Antibody Fv variants against biotin carboxyl carrier protein

The target is biotin carboxyl carrier protein from Bacillaceae, possibly a single domain of it.

Target sequence: MLKPIHAIECAQNGTIEQVYIQKNSYVYEWERLFLVKTEDGKLIDVSIGASGHITEINVTAGDPINGKLPLALLQDDFVITGSD

Starting Fv, numbered sequentially along each chain: VH: EVQLQESGPGLVKPSETLSLTCTVSGDSINGGAWNWIRQPPGRALEWMGYILGSGQTNYSLSLRSRITISRDTSKNQYSLRLSSVTAADTAMYYCALIPRGRQLLDYWGQGTTVTVSS VL: DIVLTQSPSSLSASVGDRVTITCRASESLDSDFGKRLHWFQQKPGKAPKLLIYLASTLQSGVPSRFSGSGSGTDFTLTISSLQPEDFATYYCQQSYTPLLTFGQGTKLEIK

All structures and binding outcomes below are computed predictions, and none has been measured experimentally.

1. L:S60I, in CDR-L2 of the light chain, is predicted to bind about as well as the starting design, which remains the current lead. The serine only grazes target T81, G82 and D84, and the isoleucine grazes the first two. A larger, nonpolar side chain appears to find little to pack against at this edge of the site.

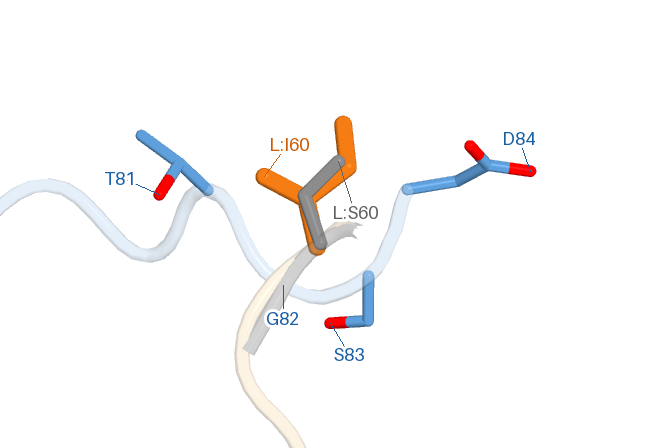
L:S60I is shown near target T81, G82, S83 and D84, with the old side chain gray, the new one orange and target residues blue. Here and below, any dashes link polar atoms that lie close in one sampled model; a bond that most other predictions lack is treated as absent in the text.

2. With L:F33D, in CDR-L1, the Fv is predicted to bind worse than the current lead. The phenylalanine lies against target H6, I48, G49 and A50. Aspartate gives up that packing for a hydrogen bond to H6 and brings a negative charge close to target D76. Contacts also shift elsewhere, including the loss of three heavy-chain hydrogen bonds. Lost nonpolar contact and charge repulsion are both plausible causes.

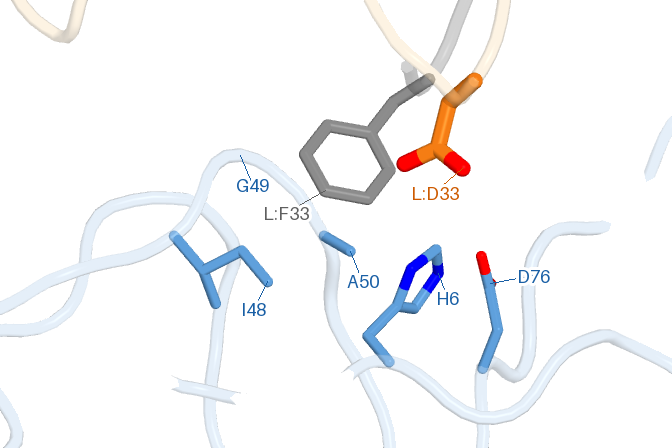
L:F33D is shown with target H6, I48, G49, A50 and D76.

3. L:Y96F, in CDR-L3, leaves predicted binding about the same and is not kept. With or without its hydroxyl, the ring makes only glancing contact with target W30. A backbone hydrogen bond appears between L:L58 and target S83, without evident benefit.

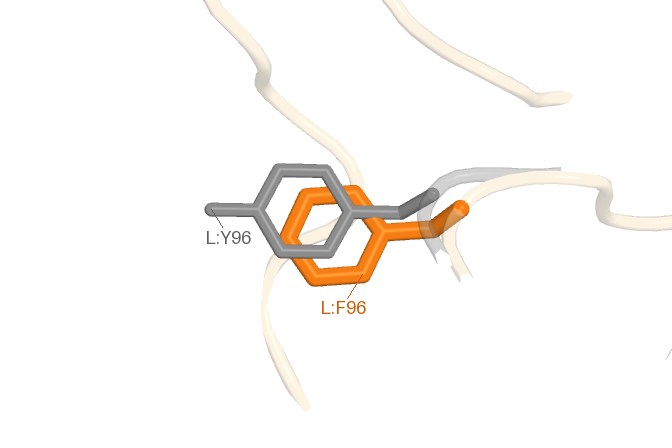
L:Y96F is shown with no target residue near enough to draw.

4. The pair L:F33L/L:P98L is predicted to bind worse. L:L33 still meets target H6, G49 and A50 but no longer packs against I48, while L:L98 rests on target W30 as the proline does. L:R36 gains a hydrogen bond to target G49, but L:S95 loses its bond to W30 and, in the heavy chain, H:R100 loses its contacts with target Y28. Either change could be responsible.

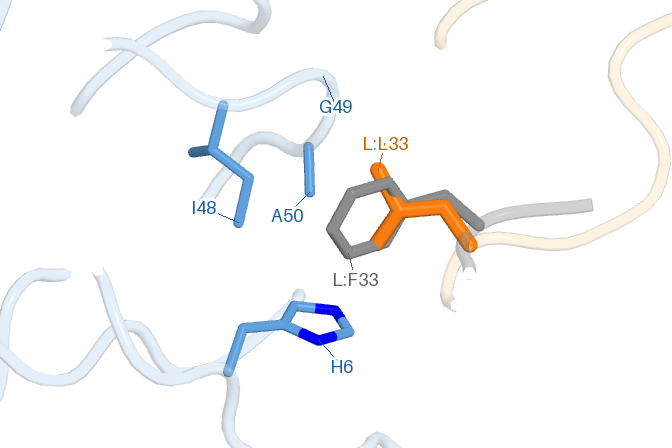
L:F33L is shown with target H6, I48, G49 and A50.

5. H:S54T, in CDR-H2, is predicted to bind much like the current lead, which stays in place. The serine's hydrogen bond to target E31 gives way to threonine packing against target Y28, and H:R100 loses its contacts with that tyrosine. The gain and the losses may roughly cancel.

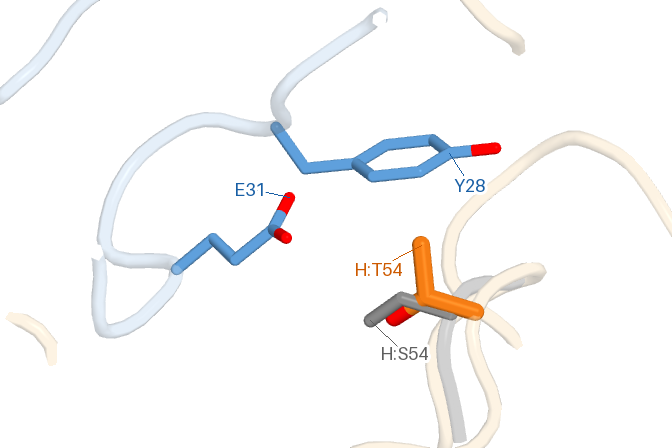
H:S54T is shown with target Y28 and E31.

6. H:L104F, in CDR-H3, is predicted to bind better and becomes the current lead. The leucine has no consistent contact with the target, whereas the phenylalanine packs against target F78. Contact between the two aromatic side chains probably accounts for the gain by burying nonpolar surface. The improvement comes although H:R100 again loses its packing and hydrogen bond with target Y28, which suggests that those contacts are dispensable.

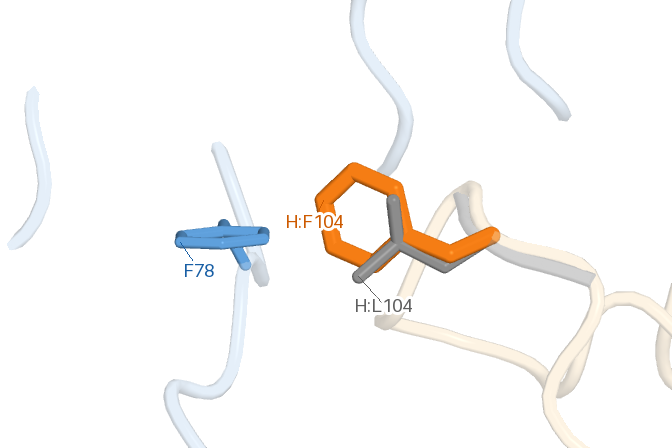
H:L104F is shown with target F78.

7. L:R36N/L:L54W is predicted to bind far worse than the current lead. In the lead, L:R36 forms a salt bridge with target E29, and L:L54 just brushes target F78. The variant cannot be placed reliably on the target, so its contacts are unknown. Neutral asparagine cannot keep the salt bridge, and tryptophan may be too bulky beside F78, but this trial does not separate the two effects.

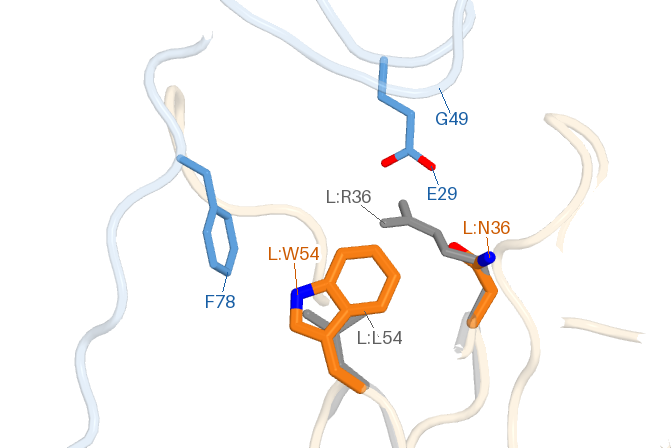
L:R36N/L:L54W is shown laid onto the earlier design's pose, with target E29, G49 and F78.

8. A variant carrying L:F33Y/L:L54V is predicted to bind worse. The tyrosine covers the same target residues as the phenylalanine, and the shorter valine loses the leucine's marginal contact with target F78. In CDR-H3, H:G101 and H:R102 lose their hydrogen bonds to the backbone of target V79, and H:Q103 no longer packs against target E29. These indirect losses may explain the outcome, though they cannot be assigned to either change.

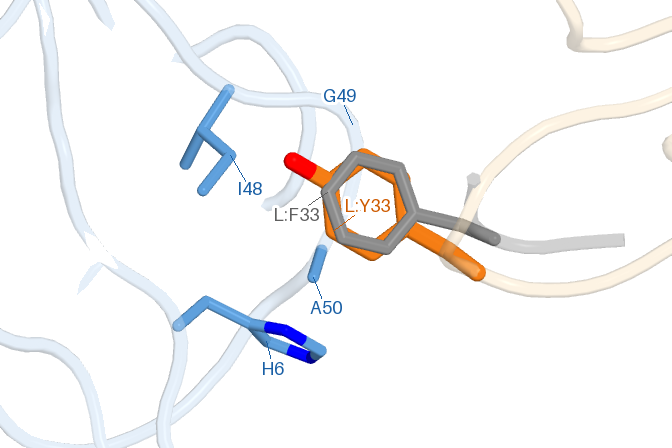
L:F33Y is shown with target H6, I48, G49 and A50.

9. H:G31R, in CDR-H1, makes no clear difference to predicted binding and is not carried forward. Despite its length and charge, the arginine only skims target Y28, as the glycine does. H:R100 regains its hydrogen bond to Y28, while H:N58 loses one to target R32 and H:Q103 loses its packing against target E29.

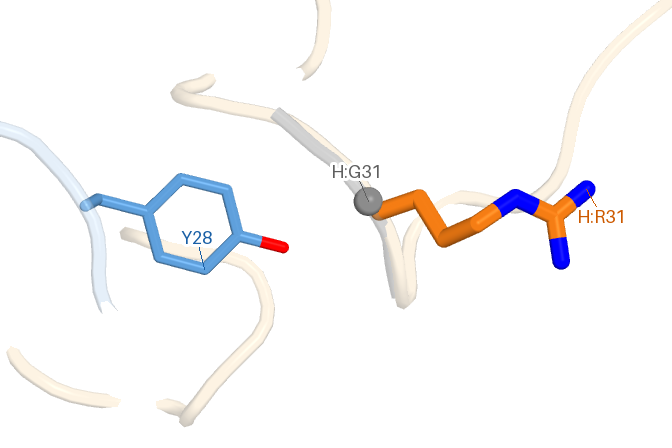
H:G31R is shown with target Y28.

10. H:Q103R/L:Y96G is predicted to bind better, and both changes enter the current lead. The glutamine packs against target E29. The arginine keeps that contact, extends to target A50, S51 and F78, hydrogen bonds to S51, and forms salt bridges with target D76 and D77. L:G96, like the tyrosine, has little contact with target W30, although the neighboring L:T97 backbone gains a hydrogen bond to it. L:R36 also gains one to the backbone of target G49. A long, positive side chain reaching an acidic patch is the likeliest explanation, but neither change is tested alone.

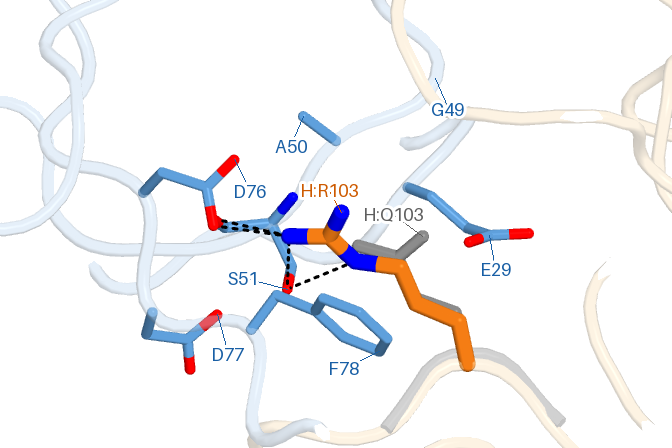
H:Q103R is shown with target E29, G49, A50, S51, D76, D77 and F78.

11. With H:A33T, in CDR-H1, the Fv is predicted to bind better and takes over as the current lead. Alanine and threonine both make only faint contact with target Y28. H:S54 trades its hydrogen bond to target E31 for packing against Y28, and the backbones of H:G32 and H:G101 lose hydrogen bonds to target Y28 and D77, respectively. These contacts do not explain the gain.

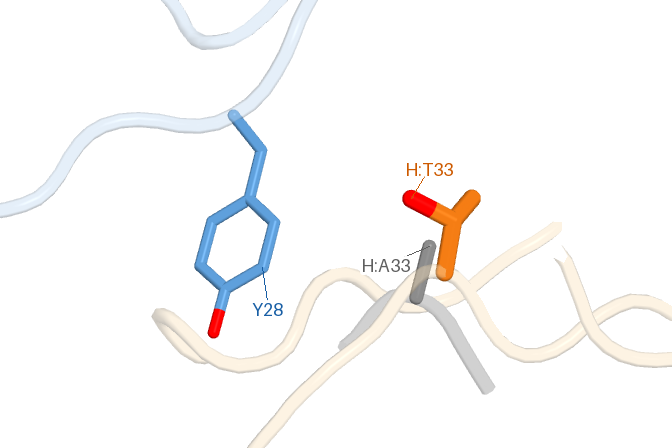
H:A33T is shown with target Y28.

12. H:L52A, in CDR-H2, is predicted to bind far worse. The leucine packs against both target Y28 and E31, whereas the alanine reaches only Y28. The surrounding contacts rearrange: H:G32 and H:T33 engage Y28, H:S54 returns to E31, and H:N58 loses its hydrogen bond to target R32. The leucine seems to fill a space for which these new contacts cannot compensate.

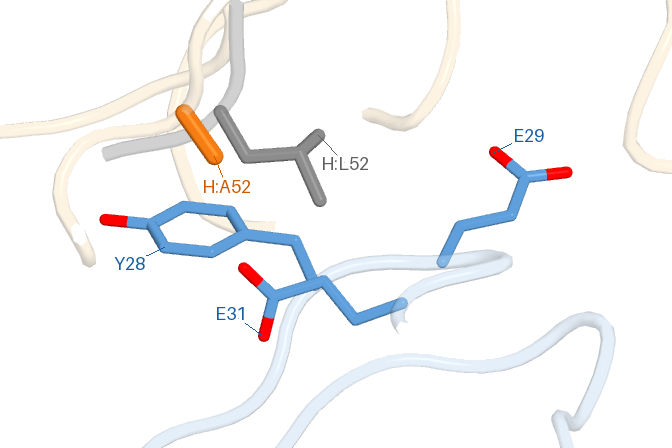
H:L52A is shown with target Y28, E29 and E31.

13. The combination H:G32Y/H:R100L is predicted to bind worse than the current lead. The glycine grazes target Y28, but the tyrosine finds no stable contact. At H:100, arginine packing against target Y26 is replaced by leucine packing against target W30, and the H:N30 backbone loses its hydrogen bond to Y28. Losing the Y26 contact or the glycine's backbone freedom could each contribute.

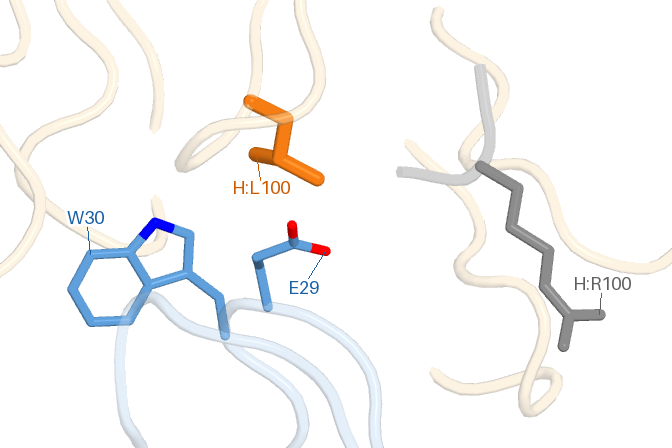
H:R100L is shown with target E29 and W30, the old binder laid onto the new pose.

14. H:F104Y is predicted to bind about as well as the current lead and is not adopted. In this background the phenylalanine only lightly touches target F78 and T81. The tyrosine adds a hydrogen bond to T81, which may do little more than repay the cost of taking the polar groups out of water.

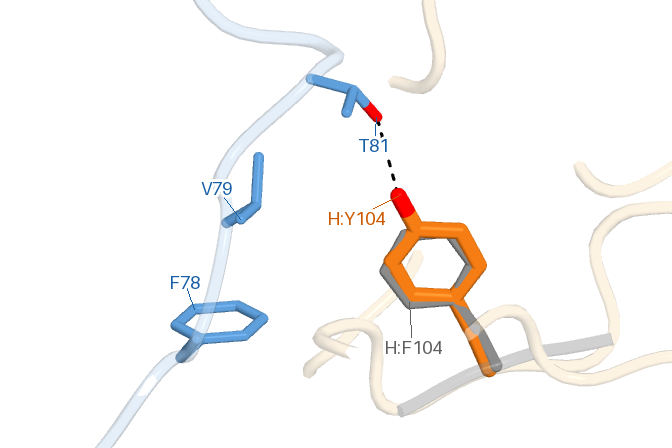
H:F104Y is shown with target F78, V79 and T81.

15. After L:T97N, in CDR-L3, predicted binding is essentially unchanged, and the current lead stands. Both residues hydrogen bond to target W30 through their backbone, which is probably why the exchange of side chains matters little.

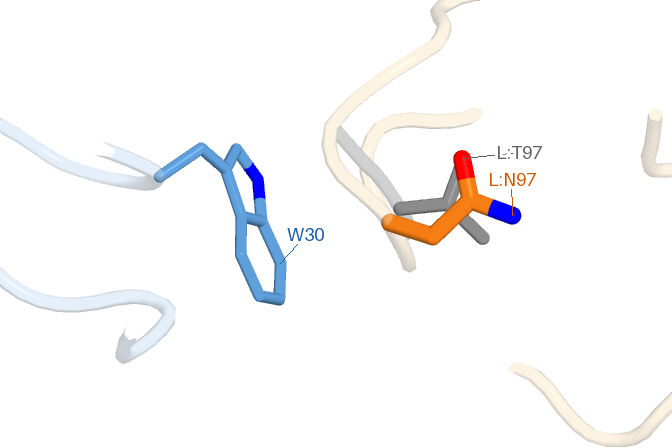
L:T97N is shown with target W30.

16. H:L52K is predicted to bind worse. The lysine keeps the leucine's packing against target Y28 and E31 and adds a hydrogen bond to the backbone of target E29. H:G32 and H:S54 also regain hydrogen bonds to Y28 and E31, so the contacts alone do not account for the decline. One possibility is that partly burying a charge costs more than these bonds return, even beside acidic residues. Together with the alanine result, this suggests a need for both bulk and nonpolar character.

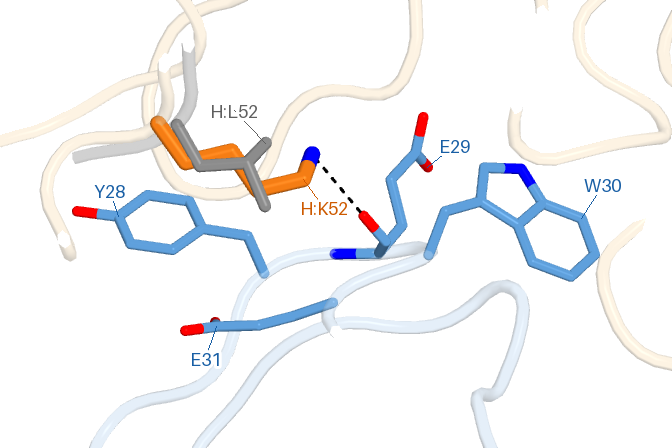
H:L52K is shown with target Y28, E29, W30 and E31.

The best design overall is the lead from trial 11, which carries H:A33T/H:Q103R/H:L104F/L:Y96G. It is predicted to bind far better than the starting Fv, and its interface is modelled with confidence.

Final Fv: VH: EVQLQESGPGLVKPSETLSLTCTVSGDSINGGTWNWIRQPPGRALEWMGYILGSGQTNYSLSLRSRITISRDTSKNQYSLRLSSVTAADTAMYYCALIPRGRRFLDYWGQGTTVTVSS VL: DIVLTQSPSSLSASVGDRVTITCRASESLDSDFGKRLHWFQQKPGKAPKLLIYLASTLQSGVPSRFSGSGSGTDFTLTISSLQPEDFATYYCQQSGTPLLTFGQGTKLEIK

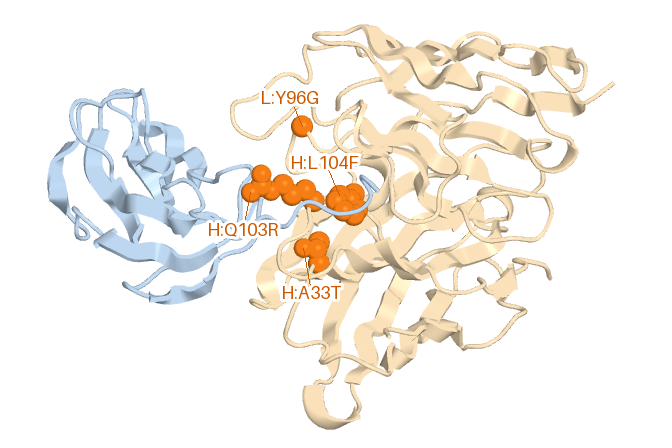
The whole final complex is shown with the target pale blue, the binder pale orange and the side chains that differ from the start as orange spheres.

Against this target, the predictions favor arginines placed where they can pair with acidic side chains. In the final model, H:R103 forms a salt bridge with target D76 while lying against E29, A50 and F78, and L:R36 pairs with target E29. The evidence for both comes from paired changes. Positive charge is not favored everywhere, since it adds nothing at H:31 and weakens predicted binding at H:52.

The predictions also favor sizeable nonpolar side chains at three positions: leucine at H:52 against target Y28 and E31, phenylalanine at L:33 over target H6 and I48 to A50, and an aromatic ring at H:104 near target F78, where phenylalanine and tyrosine do about equally well. Threonine is preferred to alanine at H:33, for reasons that remain unclear. Hydrogen bonds involving the backbone support much of the remaining interface, linking H:G101 and H:R102 to target V79, L:S95 and L:T97 to target W30, and H:Q56 and H:T57 to target R32, so these loop shapes are probably worth preserving.

The changes to avoid, by these predictions, are a small or charged residue at H:52 and an acid at L:33 near target D76. Replacing L:R36, L:L54, H:G32 or H:R100 also looks risky, although each is changed only as part of a pair. The changes tried at L:60, L:97 and H:54 are tolerated but bring no predicted gain.